The surface this binder covers is a stretch of strand, loop and short helix on a thymidine kinase from a viral metagenome, possibly a single domain of the enzyme. It offers a patch of hydrophobic side chains, bordered by polar and acidic groups.

Here is the target: MSDTRISLILGCMYSGKSTELVRQVSRYKAIGIQTIIINSERDTRTGLSVSTHSGKTVGAIKLTQLMHFAKMDIFFDYSVIAIDEGHFFNDLLEFIKYAEPYNKIIIISGLDGDYKREPIGDILKVIPFCDDVVKLKALDMVDKDGSEAIFSKRIVESDEQFLVGAQESYIAVSRKNYIN

And here is the starting design, a 64-residue minibinder: MSERDRDDDAIWERLNEEIAELARVIIDGLRAGGSDEDADRREDGISLLALLLDLRARYRQEQQ

Computed backbone of the complex, before any changes:
Amino acid sequence: MSDTRISLILGCMYSGKSTELVRQVSRYKAIGIQTIIINSERDTRTGLSVSTHSGKTVGAIKLTQLMHFAKMDIFFDYSVIAIDEGHFFNDLLEFIKYAEPYNKIIIISGLDGDYKREPIGDILKVIPFCDDVVKLKALDMVDKDGSEAIFSKRIVESDEQFLVGAQESYIAVSRKNYIN
Amino acid sequence: MSERDRDDDAIWERLNEEIAELARVIIDGLRAGGSDEDADRREDGISLLALLLDLRARYRQEQQ
């Protein structure tokens, strides 16, 4: 890899962000490039949502702090670093700045807003560092008619920013169904 | 010894040194106070140790 490249995959719940992240990583893995997927310890929904493609596994770990990986010698052995649920890492921006001079491909997936459509952590602050930004869409789970969904709507009572059991606590909705 | 054998020994030594250092971090964290940072460091240490052990095992297999 000659130059650092940073890609950001945003979207609401059910928009396929983690699947797209794995798809992008798997292409590098398929040609023998050393890859790792890092997921947050705060995401208890799944341990690792990695689809192992036939023949080789994608290296995947759960961490609380990205910089704990970045400061290890093995950091230099990974050319592709994918960060799932990037909105949970409070050192995300620090990690991006640290990694930038080391010719890394960095792929980040995460929520662009919480259930109140408020920013989450530092994930939106990463945008100025990115070569590519995409916002994926889900399908509306209220009408279930193929309409697109861009918002995560909470279906249980709580003031917490995040709830365990995402499938039980949230649905993807269109603008119409969010405001109504 | 061939140059390849010396390079392989150096990689093996680096992996073992990093494994040992990480084990020390985990053990020290078990004995330290209960701050959130200490718990995070222990938890991440365990995940990273598992990664290093897997890399060491695969490295050994490729040498055979």
């Amino acid at each position: 890899m000659s130059d650092t490249r940073i890609s950001l995959i945003l979207g609401c719940m059910y928009s396929g962000k983690s699947t797209e992240l794995v798809r992008q990583v798997s292409r590098y893995k398929a040609i023998g490039i050393q890859t790792i997927i890092i997921n947050s310890e705060r995401d208890t929904r799944t341990g690792l949502s990695v689809s192992t493609h036939s023949g080789k596994t994608v290296g995947a770990i759960k961490l609380t702090q990205l910089m704990h990986f970045a400061k290890m010698d093995i950091f230099f052995d990974y050319s592709v670093i994918a960060i799932d649920e990037g909105h949970f890492f409070n050192d995300l921006l620090e990690f991006i700045k640290y990694a930038e001079p080391y010719n890394k491909i960095i792929i980040i997936s995460g929520l662009d807003g919480d259930y109140k459509r408020e920013p989450i952590g530092d994930i939106l602050k990463v945008i100025p560092f990115c070569d590519d930004v995409v916002k994926l869409k889900a399908l509306d789970m209220v009408d279930k008619d193929g309409s697109e969904a861009i918002f995560s709507k909470r279906i249980v009572e709580s003031d917490e920013q995040f709830l365990v059991g995402a499938q039980e606590s949230y649905i993807a909705v269109s603008r119409k169904n969010y405001i109504n | 010894m061939s140059e390849r054998d010396r390079d392989d020994d150096a990689i093996w030594e680096r992996l073992n040194e990093e494994i040992a250092e990480l084990a020390r971090v985990i053990i020290d964290g078990l004995r330290a106070g209960g701050s959130d940072e200490d718990a995070d460091r222990r938890e991440d240490g365990i995940s990273l140790l598992a990664l290093l052990l897997d890399l060491r095992a695969r490295y050994r297999q490729e040498q055979q």

Every effect we discuss comes from assessing a computationally predicted interface, and none has been confirmed by experiment.

The binder's second helix makes most of the contact. Its Leu48, Leu51, Leu52 and Leu55 lie across the target's Ile61, Leu63, Phe69, Met72 and Ile74, while its Asp44 hydrogen-bonds around the target's Thr64. From the first helix, Glu18 and Arg14 reach the target's Asp73 and Asp77, respectively. Each round makes replacements in the best binder so far, which we call the incumbent.

We begin with Glu18 to Lys, Leu48 to Ile and Leu52 to Met, and the design ranks worse. Lys18 forms a salt bridge with the target's Asp77 but gives up packing on Met72 and a hydrogen bond to the Asp73 backbone. Ile48 loses the target's His68, Met52 loses Met72, and Leu55 leaves Ile74. Although the binder's Leu22 now reaches Met72, the losses probably outweigh the gains. The starting design stays.

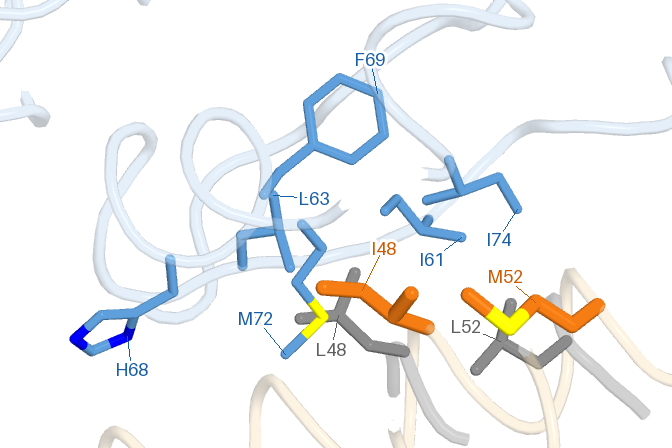
Leu48 to Ile and Leu52 to Met near the target's Leu63, His68, Met72 and Ile74, with old side chains in gray, new ones in orange and target residues in blue. The close-ups each come from a single predicted structure, whose polar contacts are dashed; the description keeps to bonds found in a majority of the models.

Round two, Glu43 to Asp with Asp44 to Asn, is predicted to be severely damaging. The variant has no reliable placement, so we can read only the old contacts. Glu43 lies against the target's like-charged Glu41. Asp44 hydrogen-bonds to the target's Thr64 and His68 and to the backbone of Thr64 and Gln65. Asparagine trades an accepting oxygen for a donor group and loses the charge, which could upset that network, though the paired change prevents a firm attribution.

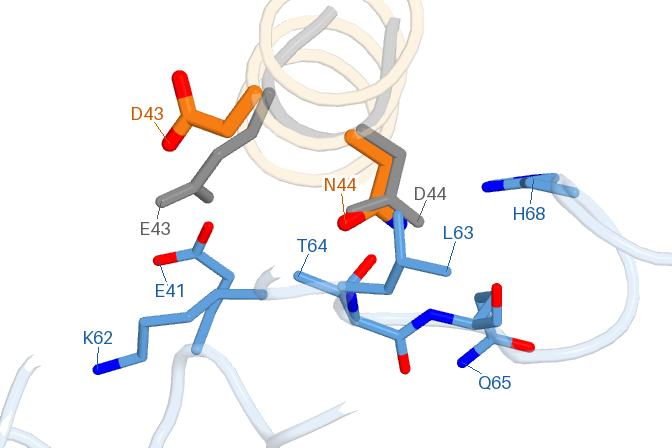
Asp44 to Asn and Glu43 to Asp, laid onto the earlier pose beside the target's Glu41, Thr64, Gln65 and His68.

Next comes Ser47 to Thr, which ranks better. Serine hydrogen-bonds to the backbone of the target's Lys62, whereas threonine rests against the target's Ile61 and Leu63. Its extra methyl group apparently gains more from these hydrophobic neighbors than the hydrogen bond provided. This becomes the incumbent.

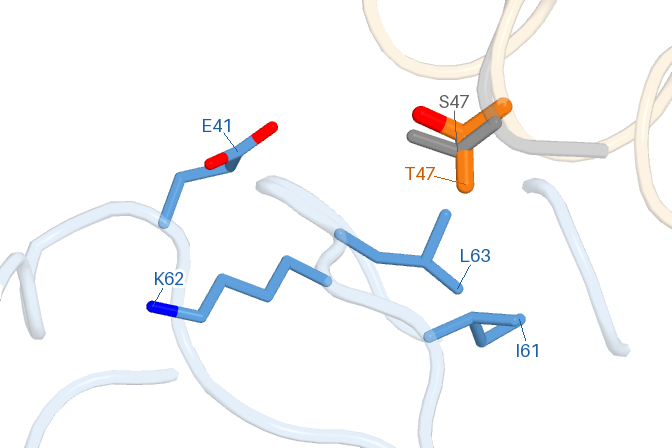
Ser47 to Thr beside the target's Ile61, Lys62 and Leu63.

Round four pairs Ile11 to Arg with Leu22 to Met and is predicted to be advantageous. Neither residue at position 11 makes a lasting contact here. Leu22 only grazes the target's Met72, but the longer, flexible methionine settles against it, and Glu18 adds contact with the target's Ile74. Fuller packing is a plausible cause, and both replacements carry forward.

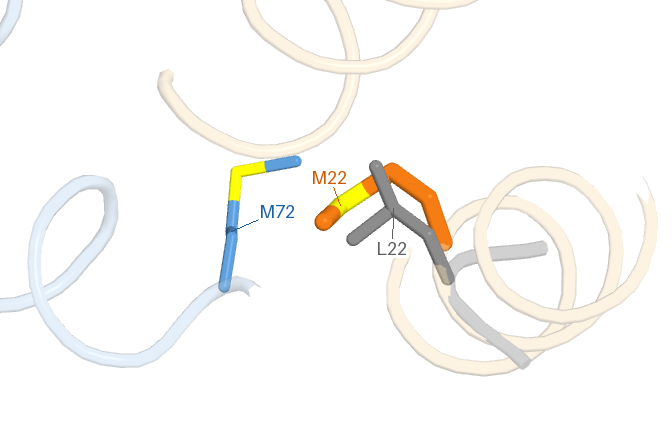
Leu22 to Met beside the target's Met72.

With Leu55 to Tyr, the ranking is essentially unchanged. Tyrosine keeps contact with the target's Ile74 and adds packing and a hydrogen bond to Asp77. Elsewhere, Arg11 pairs with Asp77 and Leu51 reaches the target's Ile36 and Phe69, while Glu18 loses packing on Ile74. More contacts need not mean a better design, and the incumbent keeps its leucine.

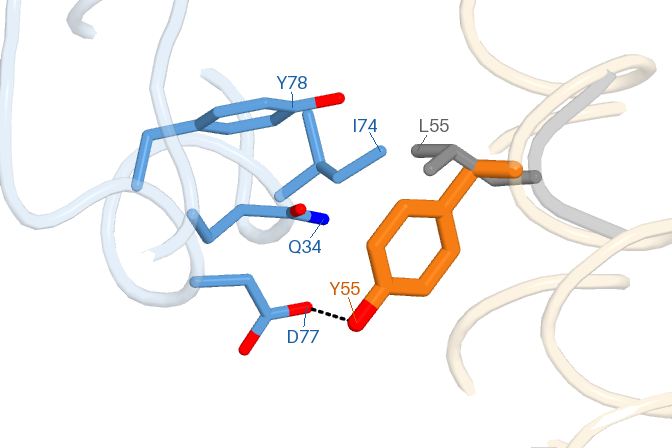
Leu55 to Tyr near the target's Ile74, Asp77 and Tyr78.

In round six, Met22 to Leu and Leu48 to Phe together rank far worse. Position 22 again scarcely reaches the target's Met72. Phe48 meets the same target residues as leucine, namely Leu63, His68, Phe69 and Met72, but Glu18 loses its hold on Ile74 and Leu52 loses Met72. The bulky ring may push its neighbors away, compounding the loss of the methionine.

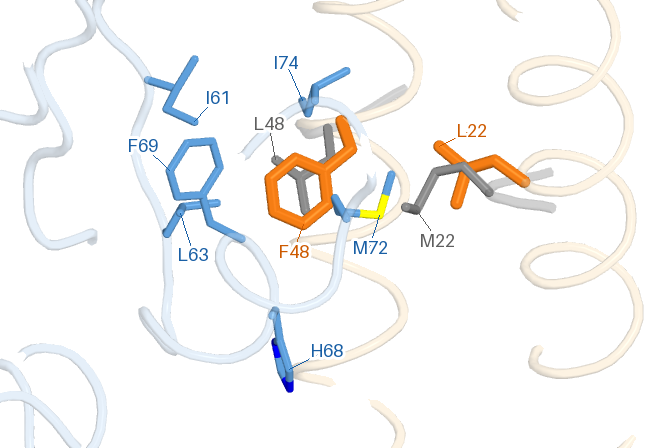
Leu48 to Phe and Met22 to Leu near the target's Leu63, His68, Phe69 and Met72.

Now take Glu21 to Asp, Gly29 to Ala and Asp38 to Ala, a combination that ranks better. None of these positions holds a contact with the target before or after, although Arg11 gains a salt bridge to the target's Asp77. Alanine favors helices and might steady the binder, but the contacts cannot tell us which replacement helps. All three enter the incumbent.

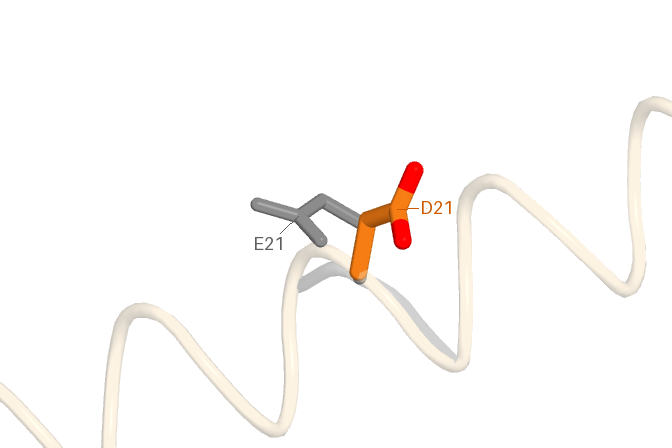
Glu21 to Asp, with no target residue close enough to be drawn.

Round eight brings Asp8 to Leu, Leu55 to Thr and Arg58 to Glu, which are predicted to be tolerated. The binder's positions 8 and 58 stay clear of the target, and the smaller Thr55 still touches the target's Ile74. With the interface much the same, the incumbent stands.

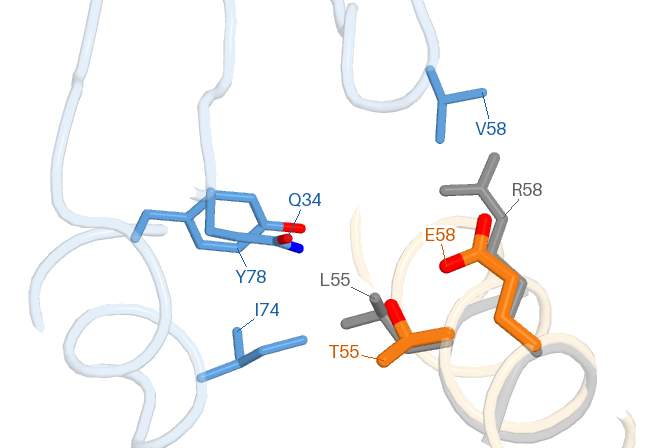
Leu55 to Thr and Arg58 to Glu near the target's Gln34, Ile74 and Tyr78.

Glu43 to His, Asp44 to Tyr and Arg58 to Met rank far worse in round nine. The prediction cannot settle on a complex. The binder's Arg58 has no steady contact to lose, so suspicion falls on the other two, especially position 44, where a large ring replaces a compact carboxylate suited to the target's Thr64 and Gln65 backbone.

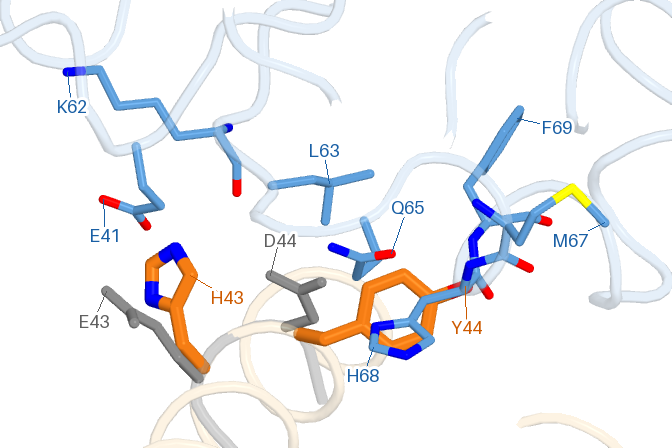
Asp44 to Tyr and Glu43 to His, laid onto the earlier pose near the target's Glu41, Gln65 and His68.

Round ten combines Glu18 to Gln, Asp40 to Glu and Asp44 to Leu, and is predicted to be highly damaging. Again there is no trustworthy arrangement to inspect. In the incumbent, Glu18 bonds to the backbone of the target's Asp73 and Ile74, and Asp40 rests on Thr64. Leucine resembles aspartate in shape, but its side chain cannot hydrogen-bond, so size alone is probably insufficient at position 44.

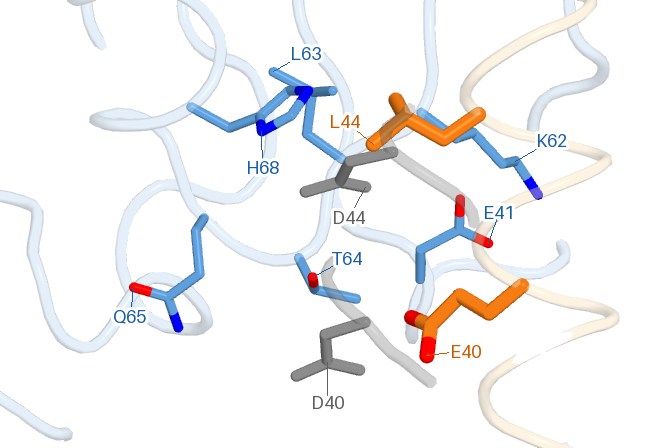
Asp44 to Leu and Asp40 to Glu near the target's Thr64, Gln65 and His68.

Asp7 to Arg with Gly34 to Ser leaves the ranking about level. These binder positions, in the first helix and the connecting loop, make no stable target contact in either form, which may be why even a charge reversal passes unnoticed. Neither is kept.

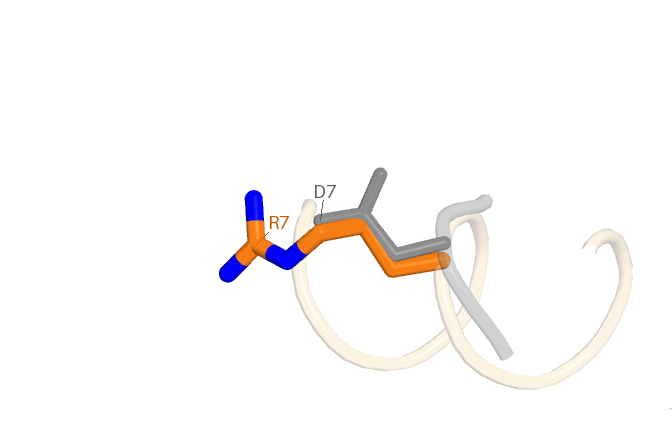
Asp7 to Arg, with no target residue within drawing range.

For round twelve we have Arg11 to Tyr, Glu18 to Lys and Asp44 to Phe, and the result ranks far worse. The binder's position on the target becomes uncertain. Tyrosine cannot reproduce the salt bridge to the target's Asp77, lysine reverses the charge beside Asp73, and phenylalanine has no polar group to offer Thr64 or His68. Any of these may contribute, but losing Asp44 is common to every variant that cannot be placed.

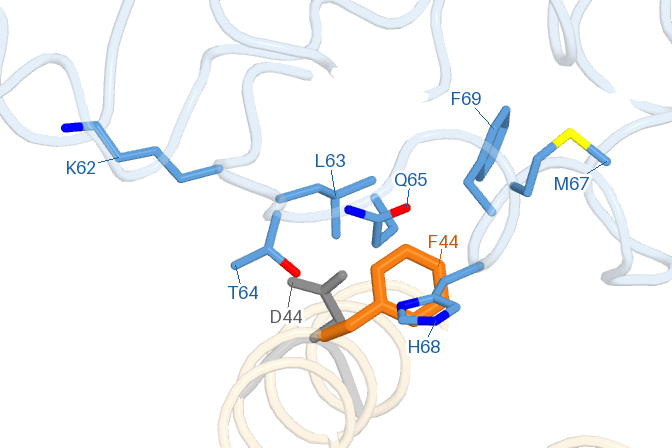
Asp44 to Phe, laid onto the earlier pose near the target's Thr64, Gln65 and His68.

Leu15 to Trp, on its own, is predicted to be damaging. Both side chains merely brush the target's Ile74, so the larger ring adds no real packing, and Arg11 loses its salt bridge to Asp77. Tryptophan may disturb the seating of the first helix, though the contacts leave the cause open.

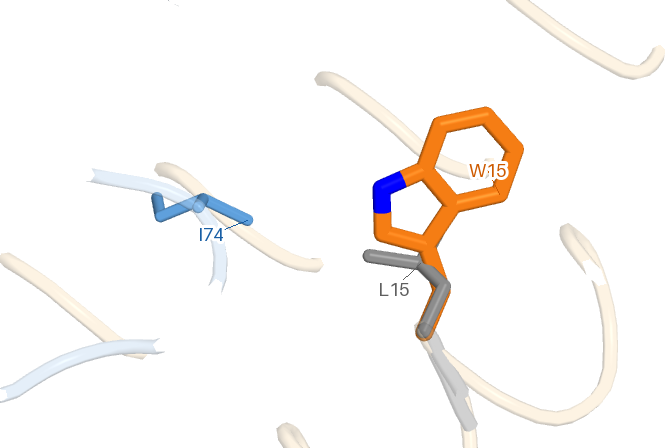
Leu15 to Trp beside the target's Ile74.

Round fourteen, Glu43 to Ala with Leu55 to Thr, ranks about the same. Alanine removes both the packing and the likely repulsion at the target's Glu41, and this time Thr55 does not hold on to Ile74. Neither contact looks essential, which also points toward Asp44 in rounds two and nine. The incumbent remains.

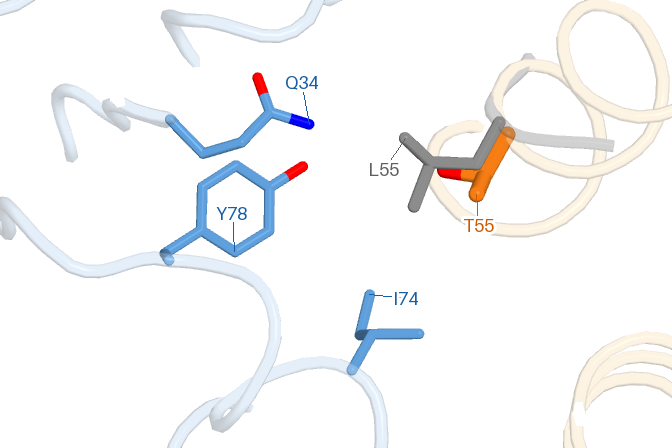
Leu55 to Thr near the target's Gln34, Ile74 and Tyr78.

Then Met22 to Phe and Leu55 to Glu rank far worse. Phe22 still lies on the target's Met72, while Glu55 retains Ile74 and adds hydrogen bonds to the target's Gln34 and Tyr78. Leu51 shifts from Ile74 to the target's Ile36 and Phe69. A charge beside the hydrophobic patch may be costly, or the rigid ring may fit poorly, and this pair cannot separate the two.

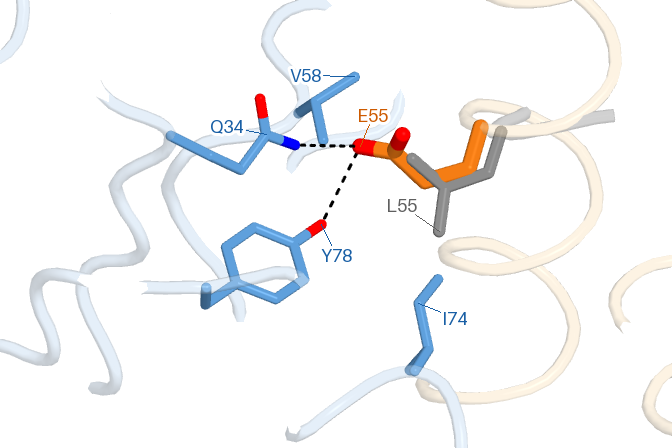
Leu55 to Glu near the target's Gln34, Ile74 and Tyr78.

In round sixteen, Trp12 to Ile is predicted to be tolerated and is not adopted. Neither side chain engages the target. Arg11 loses the target's Asp77 and Leu55 loses Ile74 without a clear penalty, so that salt bridge alone is unlikely to explain the tryptophan result at position 15.

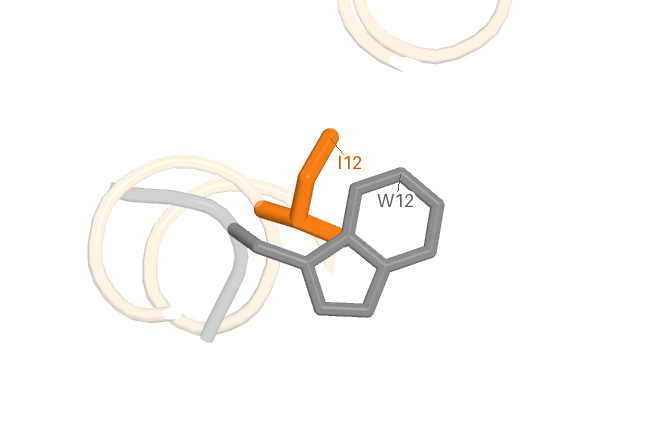
Trp12 to Ile, with no target residue near enough to show.

The best design is therefore the incumbent from round seven, carrying Arg11, Asp21, Met22, Ala29, Ala38 and Thr47. It ranks far better than the start, and its interface is predicted with confidence.

Its sequence is: MSERDRDDDARWERLNEEIADMARVIIDALRAGGSDEAADRREDGITLLALLLDLRARYRQEQQ

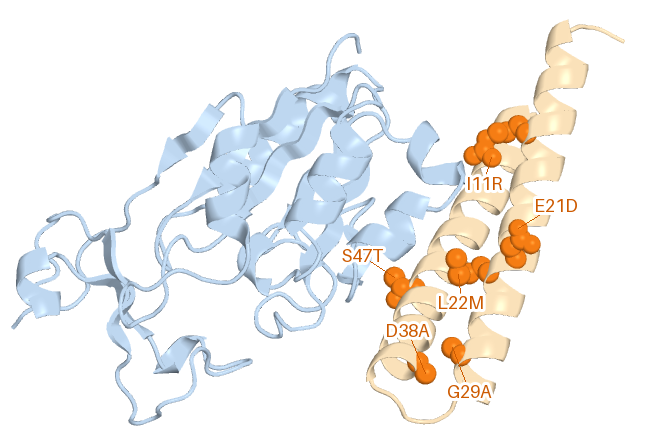
The final complex, with the target in pale blue, the binder in pale orange and the side chains that differ from the start as orange spheres.

So what does this target want? The predictions favor a compact carboxylate at binder position 44, facing the target's Thr64, Gln65 and His68. Every design lacking it ranks far worse, although it is never replaced alone. They favor threonine at 47, against the target's Ile61 and Leu63, the one gain traced to a single replacement. With less certainty, they favor leucines at 48 and 52 and methionine at 22 around the target's Met72, and glutamate at 18 along the Asp73 and Ile74 backbone. Leu51, never varied, helps cover Ile74.

Positions 43 and 55 appear more forgiving, and the Arg11 salt bridge seems optional. The predictions argue against neutral or bulky residues at 44 and tryptophan at 15, and suggest caution with aromatic rings at 22 or 48 and a negative charge at 55.